# Computed effects of nanobody mutations at a helical face of a YCII-related domain

## The covered surface and the starting design

The surface covered by the binder was largely helical, with a loop and a strand contributing at its edge. It belonged to a YCII-related domain-containing protein from an unclassified Sphingomonas, and the sequence used may be a single domain of that protein. Much of this surface was greasy, but it also carried acidic and basic side chains. The binder was a nanobody of 114 residues. All structures and binding effects described here were computed, and none has been tested by experiment.

Target sequence: MRNYFCKYIPPRPDFMDTLTAEEAGLLMDQRAWQSDLFSRNVIVACGPVLDPTGSYGMAIYSIPESHDIAAITVLDPMVQAKIGHYEHFPLLELTACSGSHAAI

Starting nanobody sequence: QVQLQESGGGLVQAGGSLRLSCAASGSISGAYFMGWYRQAPGKQREFVAISLFGKTKYAGSVKGRFTISRDNAKNTVYLQMNSLEPEDTAVYYCNVMSRGLLYWGQGTQVTVSA

Backbone model:
Amino acid sequence: MRNYFCKYIPPRPDFMDTLTAEEAGLLMDQRAWQSDLFSRNVIVACGPVLDPTGSYGMAIYSIPESHDIAAITVLDPMVQAKIGHYEHFPLLELTACSGSHAAI
Amino acid sequence: QVQLQESGGGLVQAGGSLRLSCAASGSISGAYFMGWYRQAPGKQREFVAISLFGKTKYAGSVKGRFTISRDNAKNTVYLQMNSLEPEDTAVYYCNVMSRGLLYWGQGTQVTVSA
Repeated sequence: MRNYFCKYIPPRPDFMDTLTAEEAGLLMDQRAWQSDLFSRNVIVACGPVLDPTGSYGMAIYSIPESHDIAAITVLDPMVQAKIGHYEHFPLLELTACSGSHAAI
Repeated sequence: QVQLQESGGGLVQAGGSLRLSCAASGSISGAYFMGWYRQAPGKQREFVAISLFGKTKYAGSVKGRFTISRDNAKNTVYLQMNSLEPEDTAVYYCNVMSRGLLYWGQGTQVTVSA
């Protein structure tokens, strides 16, 4: 298994303040897609990141080393609609102080 | 697990008001994403209201008339709907994202008569 730090980068810095109706619907679809991956332990941690230069969504993926992280993140409904994009970074190590993310 | 159940729908005349409630079976005090969606017969589901980290966004058709809120002590999300129009007729659904999981209600019918 290999861990990846992945960023979903919205198409603009004020995305949440300027959502269209279509984008708001896609945001919900993205949350549902992410929730499914989390329930299957493909995503092991996730959350939105408040960055003054542009907020983004982060997720830590755990996948077999033979698998392509981009083949997973391309399935994000936002990416399918050509809204925003991903950056992927392999983690050299993942250490967490709580024993189970399922406790949340 | 969180289970959501909507209530407060019904028949109301145009210009009237309704408050929808979405009761959660577990704590929602840590939830950072919640929303209301609606679907009219023969139409696609449309967003009505969302709240993300205390920032709210409304569909243009309901802005100024609808307000999303929550009461953490009652584990309930609300949609206050004022100045209702026949075009607001739909099944209304709530959702809440808690600890990485998205939970959905089963919907409540709102019918606005002319």

Residues were numbered sequentially along each chain. In the starting model, CDR1 placed the binder's Phe33 against the target's Leu27, Met28 and Arg31, and its Tyr32 against Pro48. From CDR2, the binder's Leu52 packed on Met16, Phe53 on Pro48, and Lys57 on Leu19, while Lys55 formed a salt bridge with Asp17. From CDR3, the binder's Met97, Leu101 and Leu102 lined the helix from Arg31 to Ser39. The framework added Tyr37 against Met28, Phe47 against Ala21 and Ala24, and a salt bridge from Arg45 to Asp29.

Each mutant below was compared with the running best, which at first was the starting design.

## K55H with L102Q

This mutant combined K55H in CDR2 with L102Q in CDR3. It was less likely to bind, by the model, so the starting design remained the running best. Lys55 had formed a salt bridge with the target's Asp17. Leu102 had packed on Arg31 and Ala32, and its backbone had hydrogen-bonded to Ser35. The mutant gave no reliable pose, so its own contacts were unknown. Polar glutamine may have suited the site beside Ala32 less well than leucine, but the two mutations were not separated.

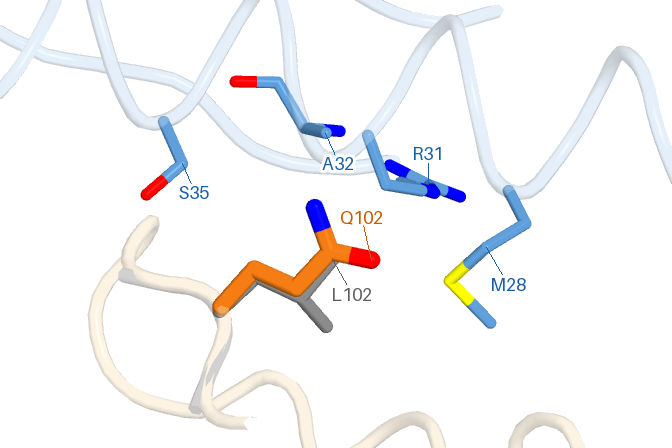
Close-up of L102Q laid onto the earlier design's pose, with the old side chain gray, the new one orange, and target residues Met28, Arg31, Ala32 and Ser35 blue. These views use one predicted model apiece and draw its polar contacts as dashes; the discussion ignores those that don't recur across predictions.

## G100I

The next mutant carried G100I, in CDR3. It underperformed the running best in silico and was not carried forward. Gly100 had made only light contact with the target's Ser35, Phe38 and Cys46. No trustworthy pose emerged for Ile100, but its larger side chain may have crowded a spot that glycine left open.

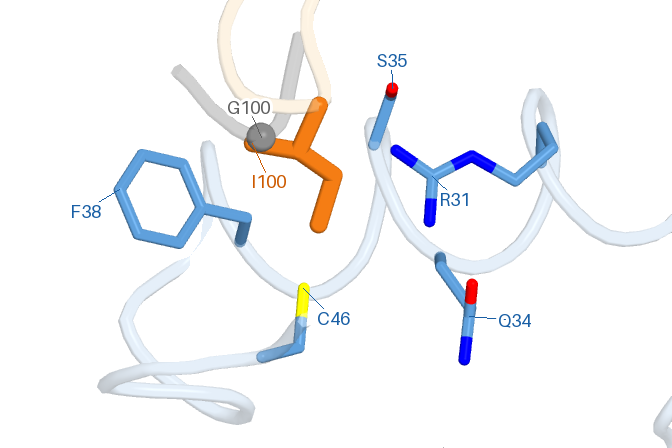
Close-up of G100I, with target residues Arg31, Gln34, Ser35, Phe38 and Cys46.

## L52S

Here the single mutation was L52S, in CDR2. Predicted affinity decreased, and the running best stayed in place. Leu52 had packed on the target's Met16. The replacement could not be placed with confidence, although serine, being small and polar, probably offered Met16 less greasy surface.

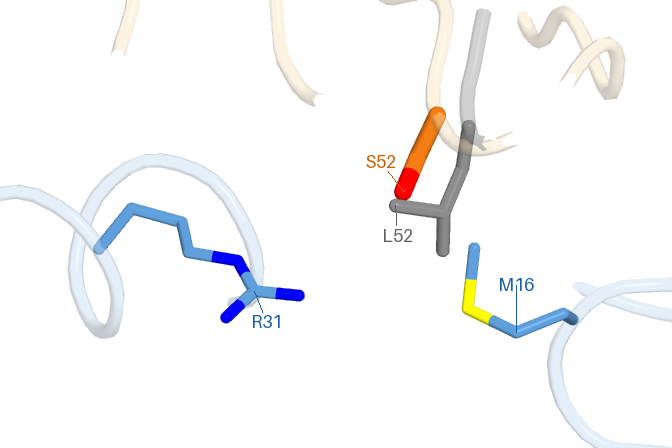
Close-up of L52S, with target residues Met16 and Arg31.

## R99W

R99W put a large aromatic side chain in CDR3. The mutant was expected to be a weaker binder, and the running best was kept. Arg99 had only grazed the target's Phe38 and Ala103. With no dependable pose for Trp99, the contacts did not explain the decrease; the mutation removed a positive charge and added bulk at the same time.

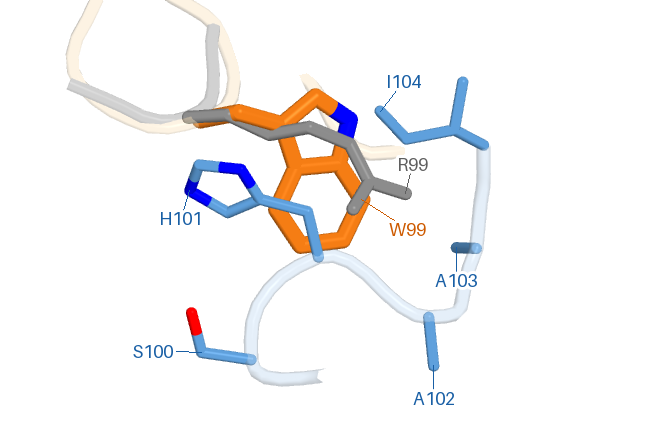
Close-up of R99W, with target residues Ser100, His101, Ala102, Ala103 and Ile104.

## I50E with L102F

I50E in CDR2 was paired with L102F in CDR3. By the model, this mutant was less likely to bind, and the running best did not change. Ile50 had lightly touched the target's Leu19 and Leu27, while Leu102 had packed on Arg31 and Ala32 and used its backbone to hydrogen-bond to Ser35. The new contacts were unresolved. A negative charge near two leucines was a plausible problem, but the larger Phe102 could equally have contributed.

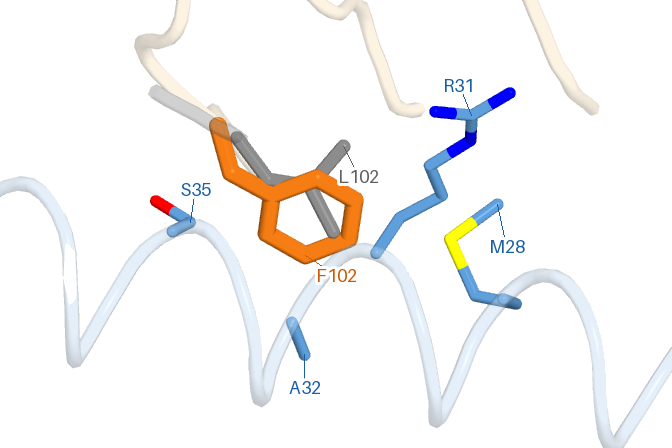
Close-up of L102F laid onto the earlier design's pose, with target residues Met28, Arg31, Ala32 and Ser35.

## F33A with I50V

This pair, F33A in CDR1 and I50V in CDR2, shortened two greasy side chains. The mutant underperformed in silico and was set aside. Phe33 had packed on the target's Leu27, Met28 and Arg31, and Ile50 had touched Leu19 and Leu27 lightly. The model gave no firm placement for either replacement. Lost hydrophobic surface may explain the decrease, and F33A removed more of it than I50V, but neither mutation was tested alone.

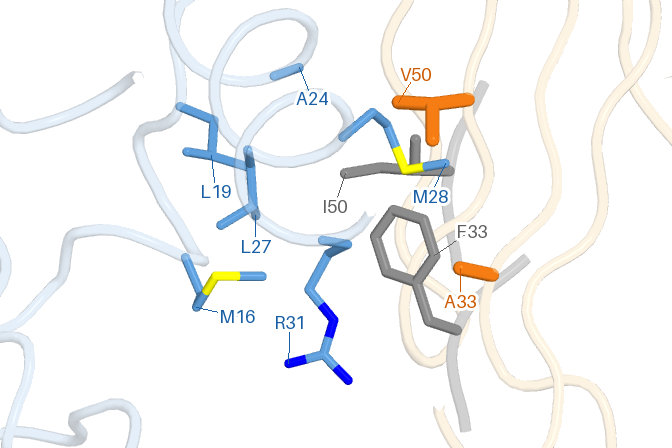
Close-up of F33A and I50V, with target residues Met16, Leu19, Ala24, Leu27, Met28 and Arg31.

## N95I with R99L

N95I and R99L both replaced polar CDR3 residues with greasy ones. Predicted affinity decreased relative to the running best, which was retained. Asn95 had touched the target's Met28 only lightly, and Arg99 had done the same with Phe38 and Ala103. Because the mutant's pose was uncertain, the contacts could not show which mutation mattered. Added greasy surface may simply have brought little benefit where contact was so slight.

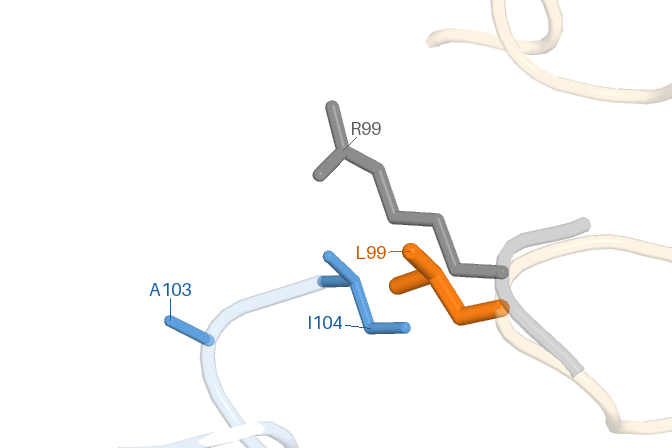
Close-up of R99L laid onto the earlier design's pose, with target residues Ala103 and Ile104.

## F53L

F53L exchanged an aromatic CDR2 side chain for a smaller aliphatic one. The mutant outperformed the starting design in silico and became the running best. Phe53 had packed on the target's Pro48; Leu53 packed on both Pro48 and Leu50. Elsewhere in CDR2, Leu52 gained packing on Leu27, and Lys55 on Asp17. The smaller side chain may have let the loop settle more closely against this greasy patch.

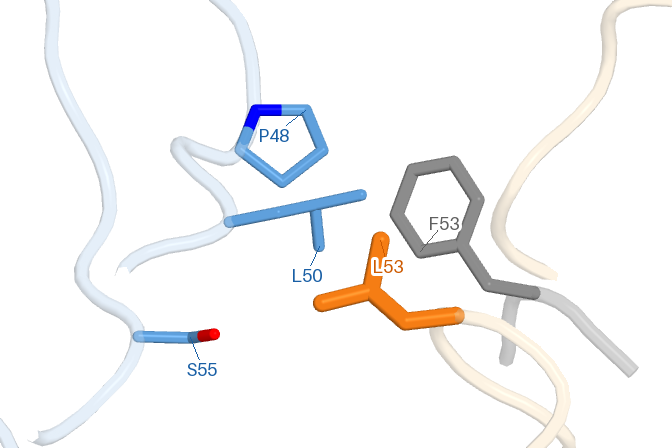
Close-up of F53L, with target residues Pro48, Leu50 and Ser55.

## L52I with K55H

Built on F53L, this mutant added L52I and K55H, both in CDR2. Its predicted affinity increased again, and all three mutations were carried forward in the new running best. Ile52 kept Leu52's packing on the target's Met16 and Leu27. Lys55 had packed on Met16 and Asp17 and formed a salt bridge with Asp17. His55 kept the packing, hydrogen-bonded to Asp17, and added a hydrogen bond to the backbone of Met16. Tyr32 also gained packing on Arg31, Ile50 on Met28, and Leu53 on Met16. The extra polar contact may have helped, but the gain belonged to the pair.

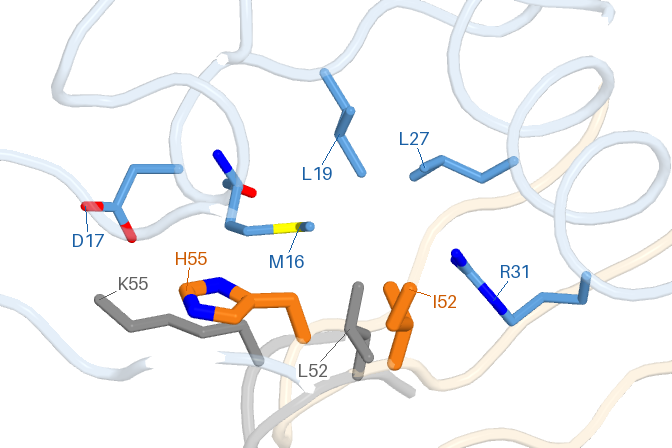
Close-up of L52I and K55H, with target residues Met16, Asp17, Leu19, Leu27 and Arg31.

## S29A

S29A removed a hydroxyl group from CDR1. Predicted affinity was essentially unchanged, and the running best stayed as it was. Neither Ser29 nor Ala29 made a steady contact with the target, which probably accounts for the neutral result. The framework's Tyr37 did gain packing on the target's Met28, without a clear predicted benefit.

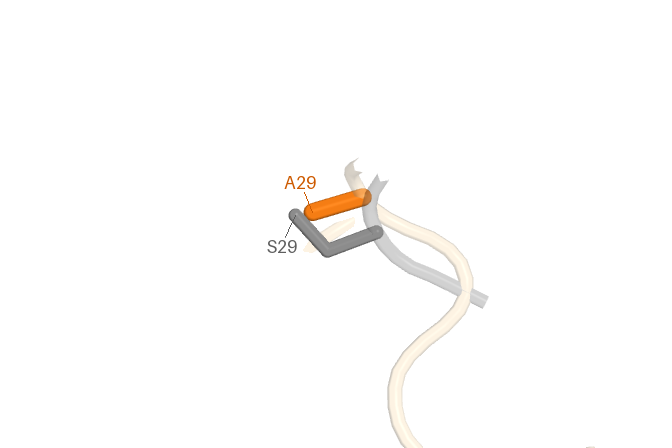
Close-up of S29A, with no target residue close enough to be drawn.

## R99L

R99L was now made alone, on the improved CDR2. The mutant was far less likely to bind, by the model, and was not carried forward. Both Arg99 and Leu99 touched the target's Phe38 only in passing, so local contact did not explain so large a decrease. Elsewhere, Tyr32 lost its packing on Arg31 and Leu53 its packing on Met16, while Tyr37 gained packing on Met28. Those two losses may have contributed.

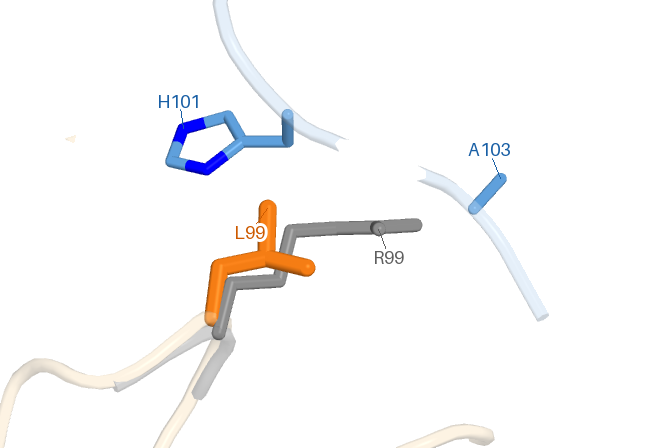
Close-up of R99L, with target residues His101 and Ala103.

## K57R

K57R exchanged one positively charged CDR2 side chain for another. The mutant was expected to bind about as well as the running best, which was left unaltered. Lys57 had hydrogen-bonded to the backbone of the target's Leu19 and packed on Leu19, Thr20 and Ala24. Arg57 hydrogen-bonded to the backbones of Asp17 and Leu19 and packed on Leu19 and Ala24. Tyr32's packing on Arg31 was lost. The similar charge and contacts of the two side chains probably explain the even result.

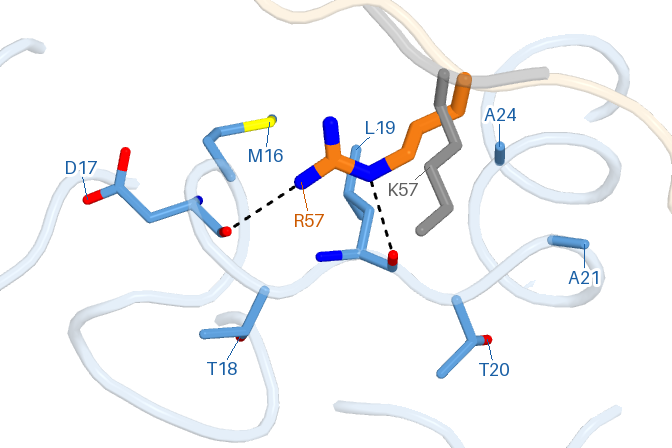
Close-up of K57R, with target residues Met16, Asp17, Thr18, Leu19, Thr20, Ala21 and Ala24.

## G100L

G100L placed leucine at the CDR3 glycine. Predicted affinity decreased sharply, and the running best was kept. Gly100 had again made only light contact with the target's Ser35, Phe38 and Cys46. No confident placement was obtained for Leu100. As with isoleucine here, added bulk was a plausible cause.

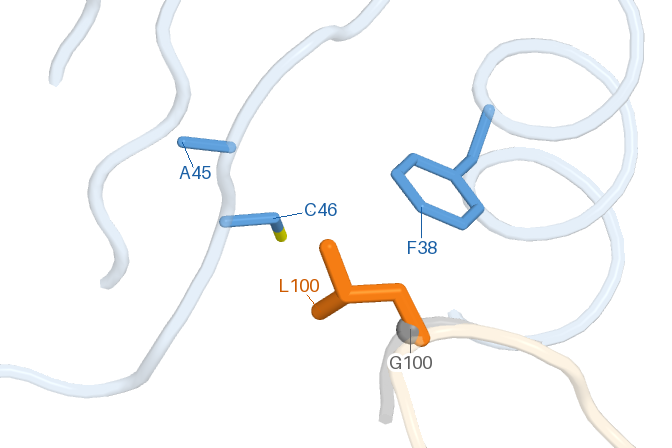
Close-up of G100L, with target residues Phe38, Ala45 and Cys46.

## L102Y

L102Y introduced a larger, aromatic side chain with a hydroxyl group in CDR3. This mutant was expected to be a much weaker binder, so it was dropped. Leu102 had packed on the target's Arg31 and Ala32, with its backbone hydrogen-bonded to Ser35. What Tyr102 did instead was unclear from the model, but its size may have been a poor match for a place that leucine filled.

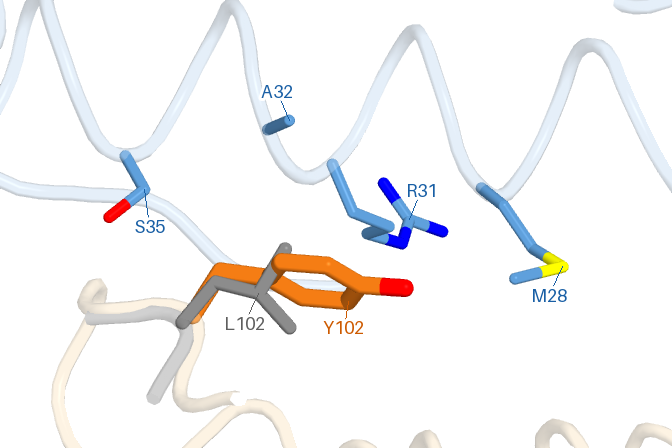
Close-up of L102Y, with target residues Met28, Arg31, Ala32 and Ser35.

## F33Q with L102Y

L102Y was next joined by F33Q in CDR1. The double mutant underperformed the running best by a wide margin in silico and was rejected. Phe33 had packed on the target's Met28 and Arg31, and Leu102 had held the contacts described above. The pose was again unreliable. Since L102Y alone had also brought a large predicted decrease, it may account for much of this one, and the effect of F33Q remained unknown.

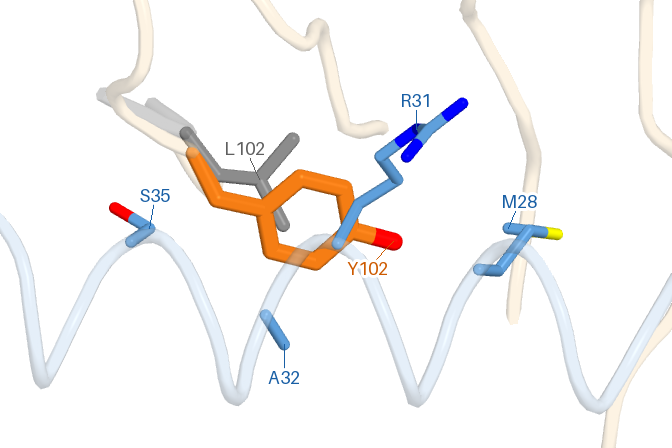
Close-up of L102Y from the double mutant, with target residues Met28, Arg31, Ala32 and Ser35.

## Y58E

Y58E replaced an aromatic residue at the end of CDR2 with an acidic one. The mutant was far more likely to bind, by the model, and became the running best, adding Y58E to F53L, L52I and K55H. The contacts did not explain the size of the gain. Tyr58 and Glu58 each touched the target's Ala21 only lightly. Tyr37 gained packing on Met28, while Arg45 lost its salt bridge with Asp29.

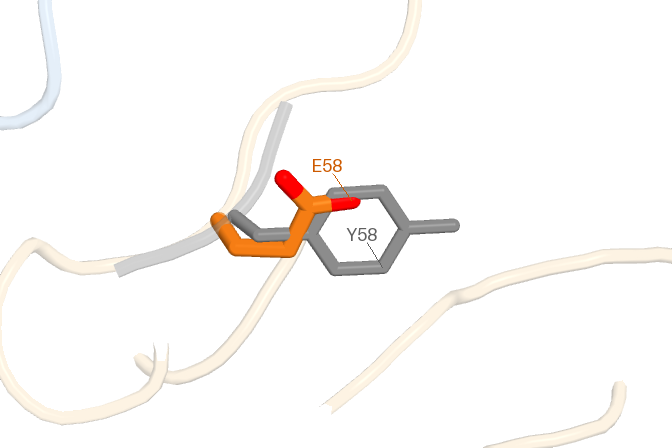
Close-up of Y58E, with no target residue close enough to be drawn.

## I52Y

I52Y put a large aromatic side chain in the middle of CDR2. Predicted affinity decreased, leaving the running best in place. Tyr52 still packed on the target's Met16 and Leu27, as Ile52 had. Phe47 gained packing on Ala21, but Tyr32 lost both its hydrogen bond to Arg31 and its packing there, and Leu53 lost its packing on Met16. The bulkier side chain may have disturbed these neighboring contacts.

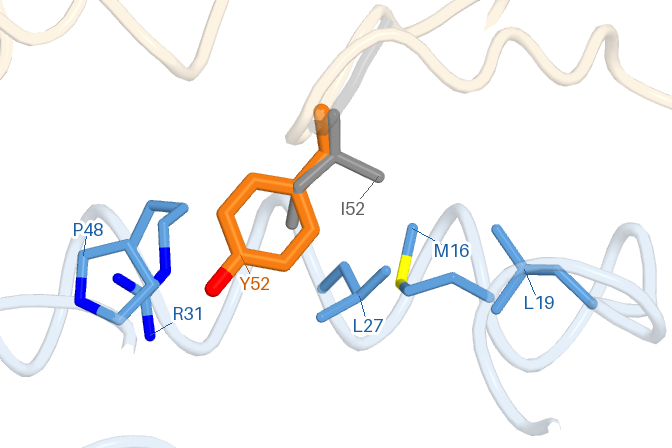
Close-up of I52Y, with target residues Met16, Leu19, Leu27, Arg31 and Pro48.

## M97T

M97T shortened a greasy CDR3 side chain and made it more polar. The mutant was expected to be a much weaker binder and was not kept. Met97 had packed on the target's Arg31 and Ser35, whereas Thr97 only brushed Arg31. Tyr32 lost packing on Arg31, and Ile50 and Ile52 both lost packing on Leu27. Phe33 gained packing on Leu27, and Tyr37 a hydrogen bond to Asp29. Threonine probably offered too little surface to replace methionine.

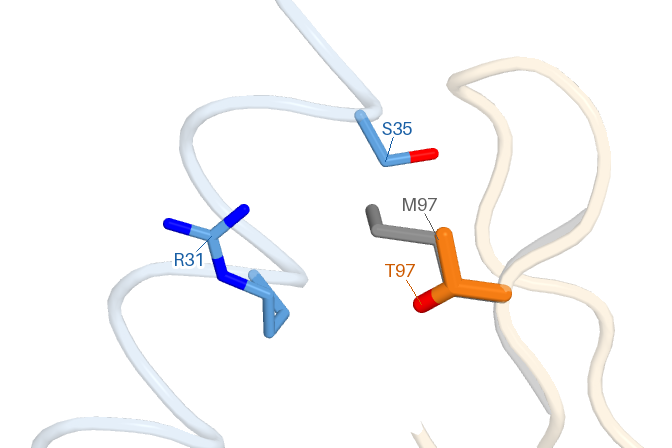
Close-up of M97T, with target residues Arg31 and Ser35.

## I52L with L101P

I52L in CDR2 was combined with L101P in CDR3. This mutant underperformed the running best by a large margin in silico and was discarded. Leu52 kept the packing on the target's Met16 and Leu27. Leu101 had packed on Phe38 and Ser39, but Pro101 reached only Phe38. Tyr32 lost its hydrogen bond to Arg31 and its packing there, and Leu53 lost Met16. Proline's smaller greasy surface may have contributed, though the pair was never split.

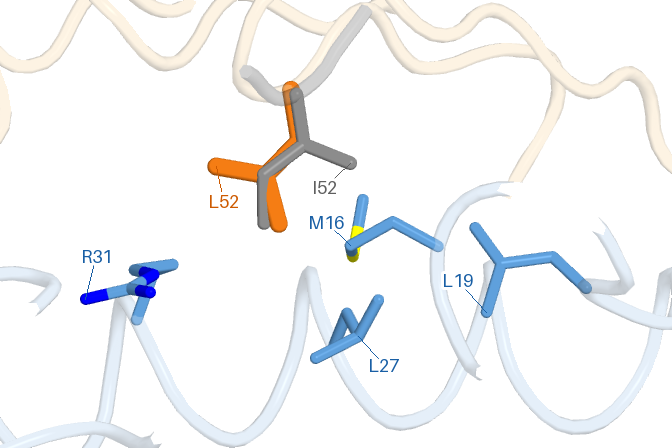
Close-up of I52L, with target residues Met16, Leu19, Leu27 and Arg31.

## The best design

The overall best design carried L52I, F53L, K55H and Y58E. It was predicted to be far more likely to bind than the starting nanobody, and its modeled interface was confident.

Final nanobody sequence: QVQLQESGGGLVQAGGSLRLSCAASGSISGAYFMGWYRQAPGKQREFVAISILGHTKEAGSVKGRFTISRDNAKNTVYLQMNSLEPEDTAVYYCNVMSRGLLYWGQGTQVTVSA

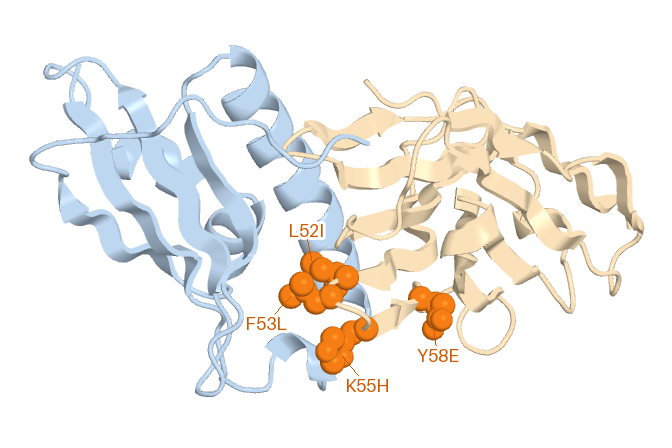
The whole final complex, with the target pale blue, the binder pale orange, and the side chains that differ from the start shown as orange spheres.

## What this target wants from a binder

The predictions favored a greasy, closely fitted CDR2 over the target's Met16, Leu27, Pro48 and Leu50. At binder position 52, medium-sized aliphatic residues looked most suitable: serine and tyrosine each lowered predicted affinity alone, while isoleucine arrived in a favorable pair. Leucine was favored over phenylalanine at position 53. Histidine at 55 made useful-looking polar contacts with Met16 and Asp17, but its benefit was never separated from that of L52I, and its other pairing, with L102Q, did poorly. At position 57, lysine and arginine served about equally well beside Leu19. Glutamate at 58 was strongly favored over tyrosine, for reasons the contacts left open.

In CDR3, the predictions favored keeping Met97 against Arg31 and Ser35, and Leu102 against Arg31 and Ala32. Tyrosine at 102 was strongly disfavored alone, and glutamine and phenylalanine appeared only in unfavorable pairs. Gly100 was best left without a side chain, since isoleucine and leucine both lowered predicted affinity. Arg99 was also worth keeping despite its light contact, as tryptophan and leucine each did worse alone. Leu101 packed on Phe38 and Ser39, but the case against proline there rested on one pair.

Phe33 and Ile50 supplied greasy contact with the central helix, and their replacements fared poorly only in combination, so their individual importance remained uncertain. Tyr32, Tyr37 and Phe47 also lined the final interface but were never mutated. Position 29, away from the target, tolerated alanine. Overall, the modeled site favored compact aliphatic side chains in CDR2, polar groups near Asp17 and the backbone of Leu19, and an undisturbed CDR3. It disfavored extra bulk at positions 52, 100 and 102, and a short polar residue at 52 or 97.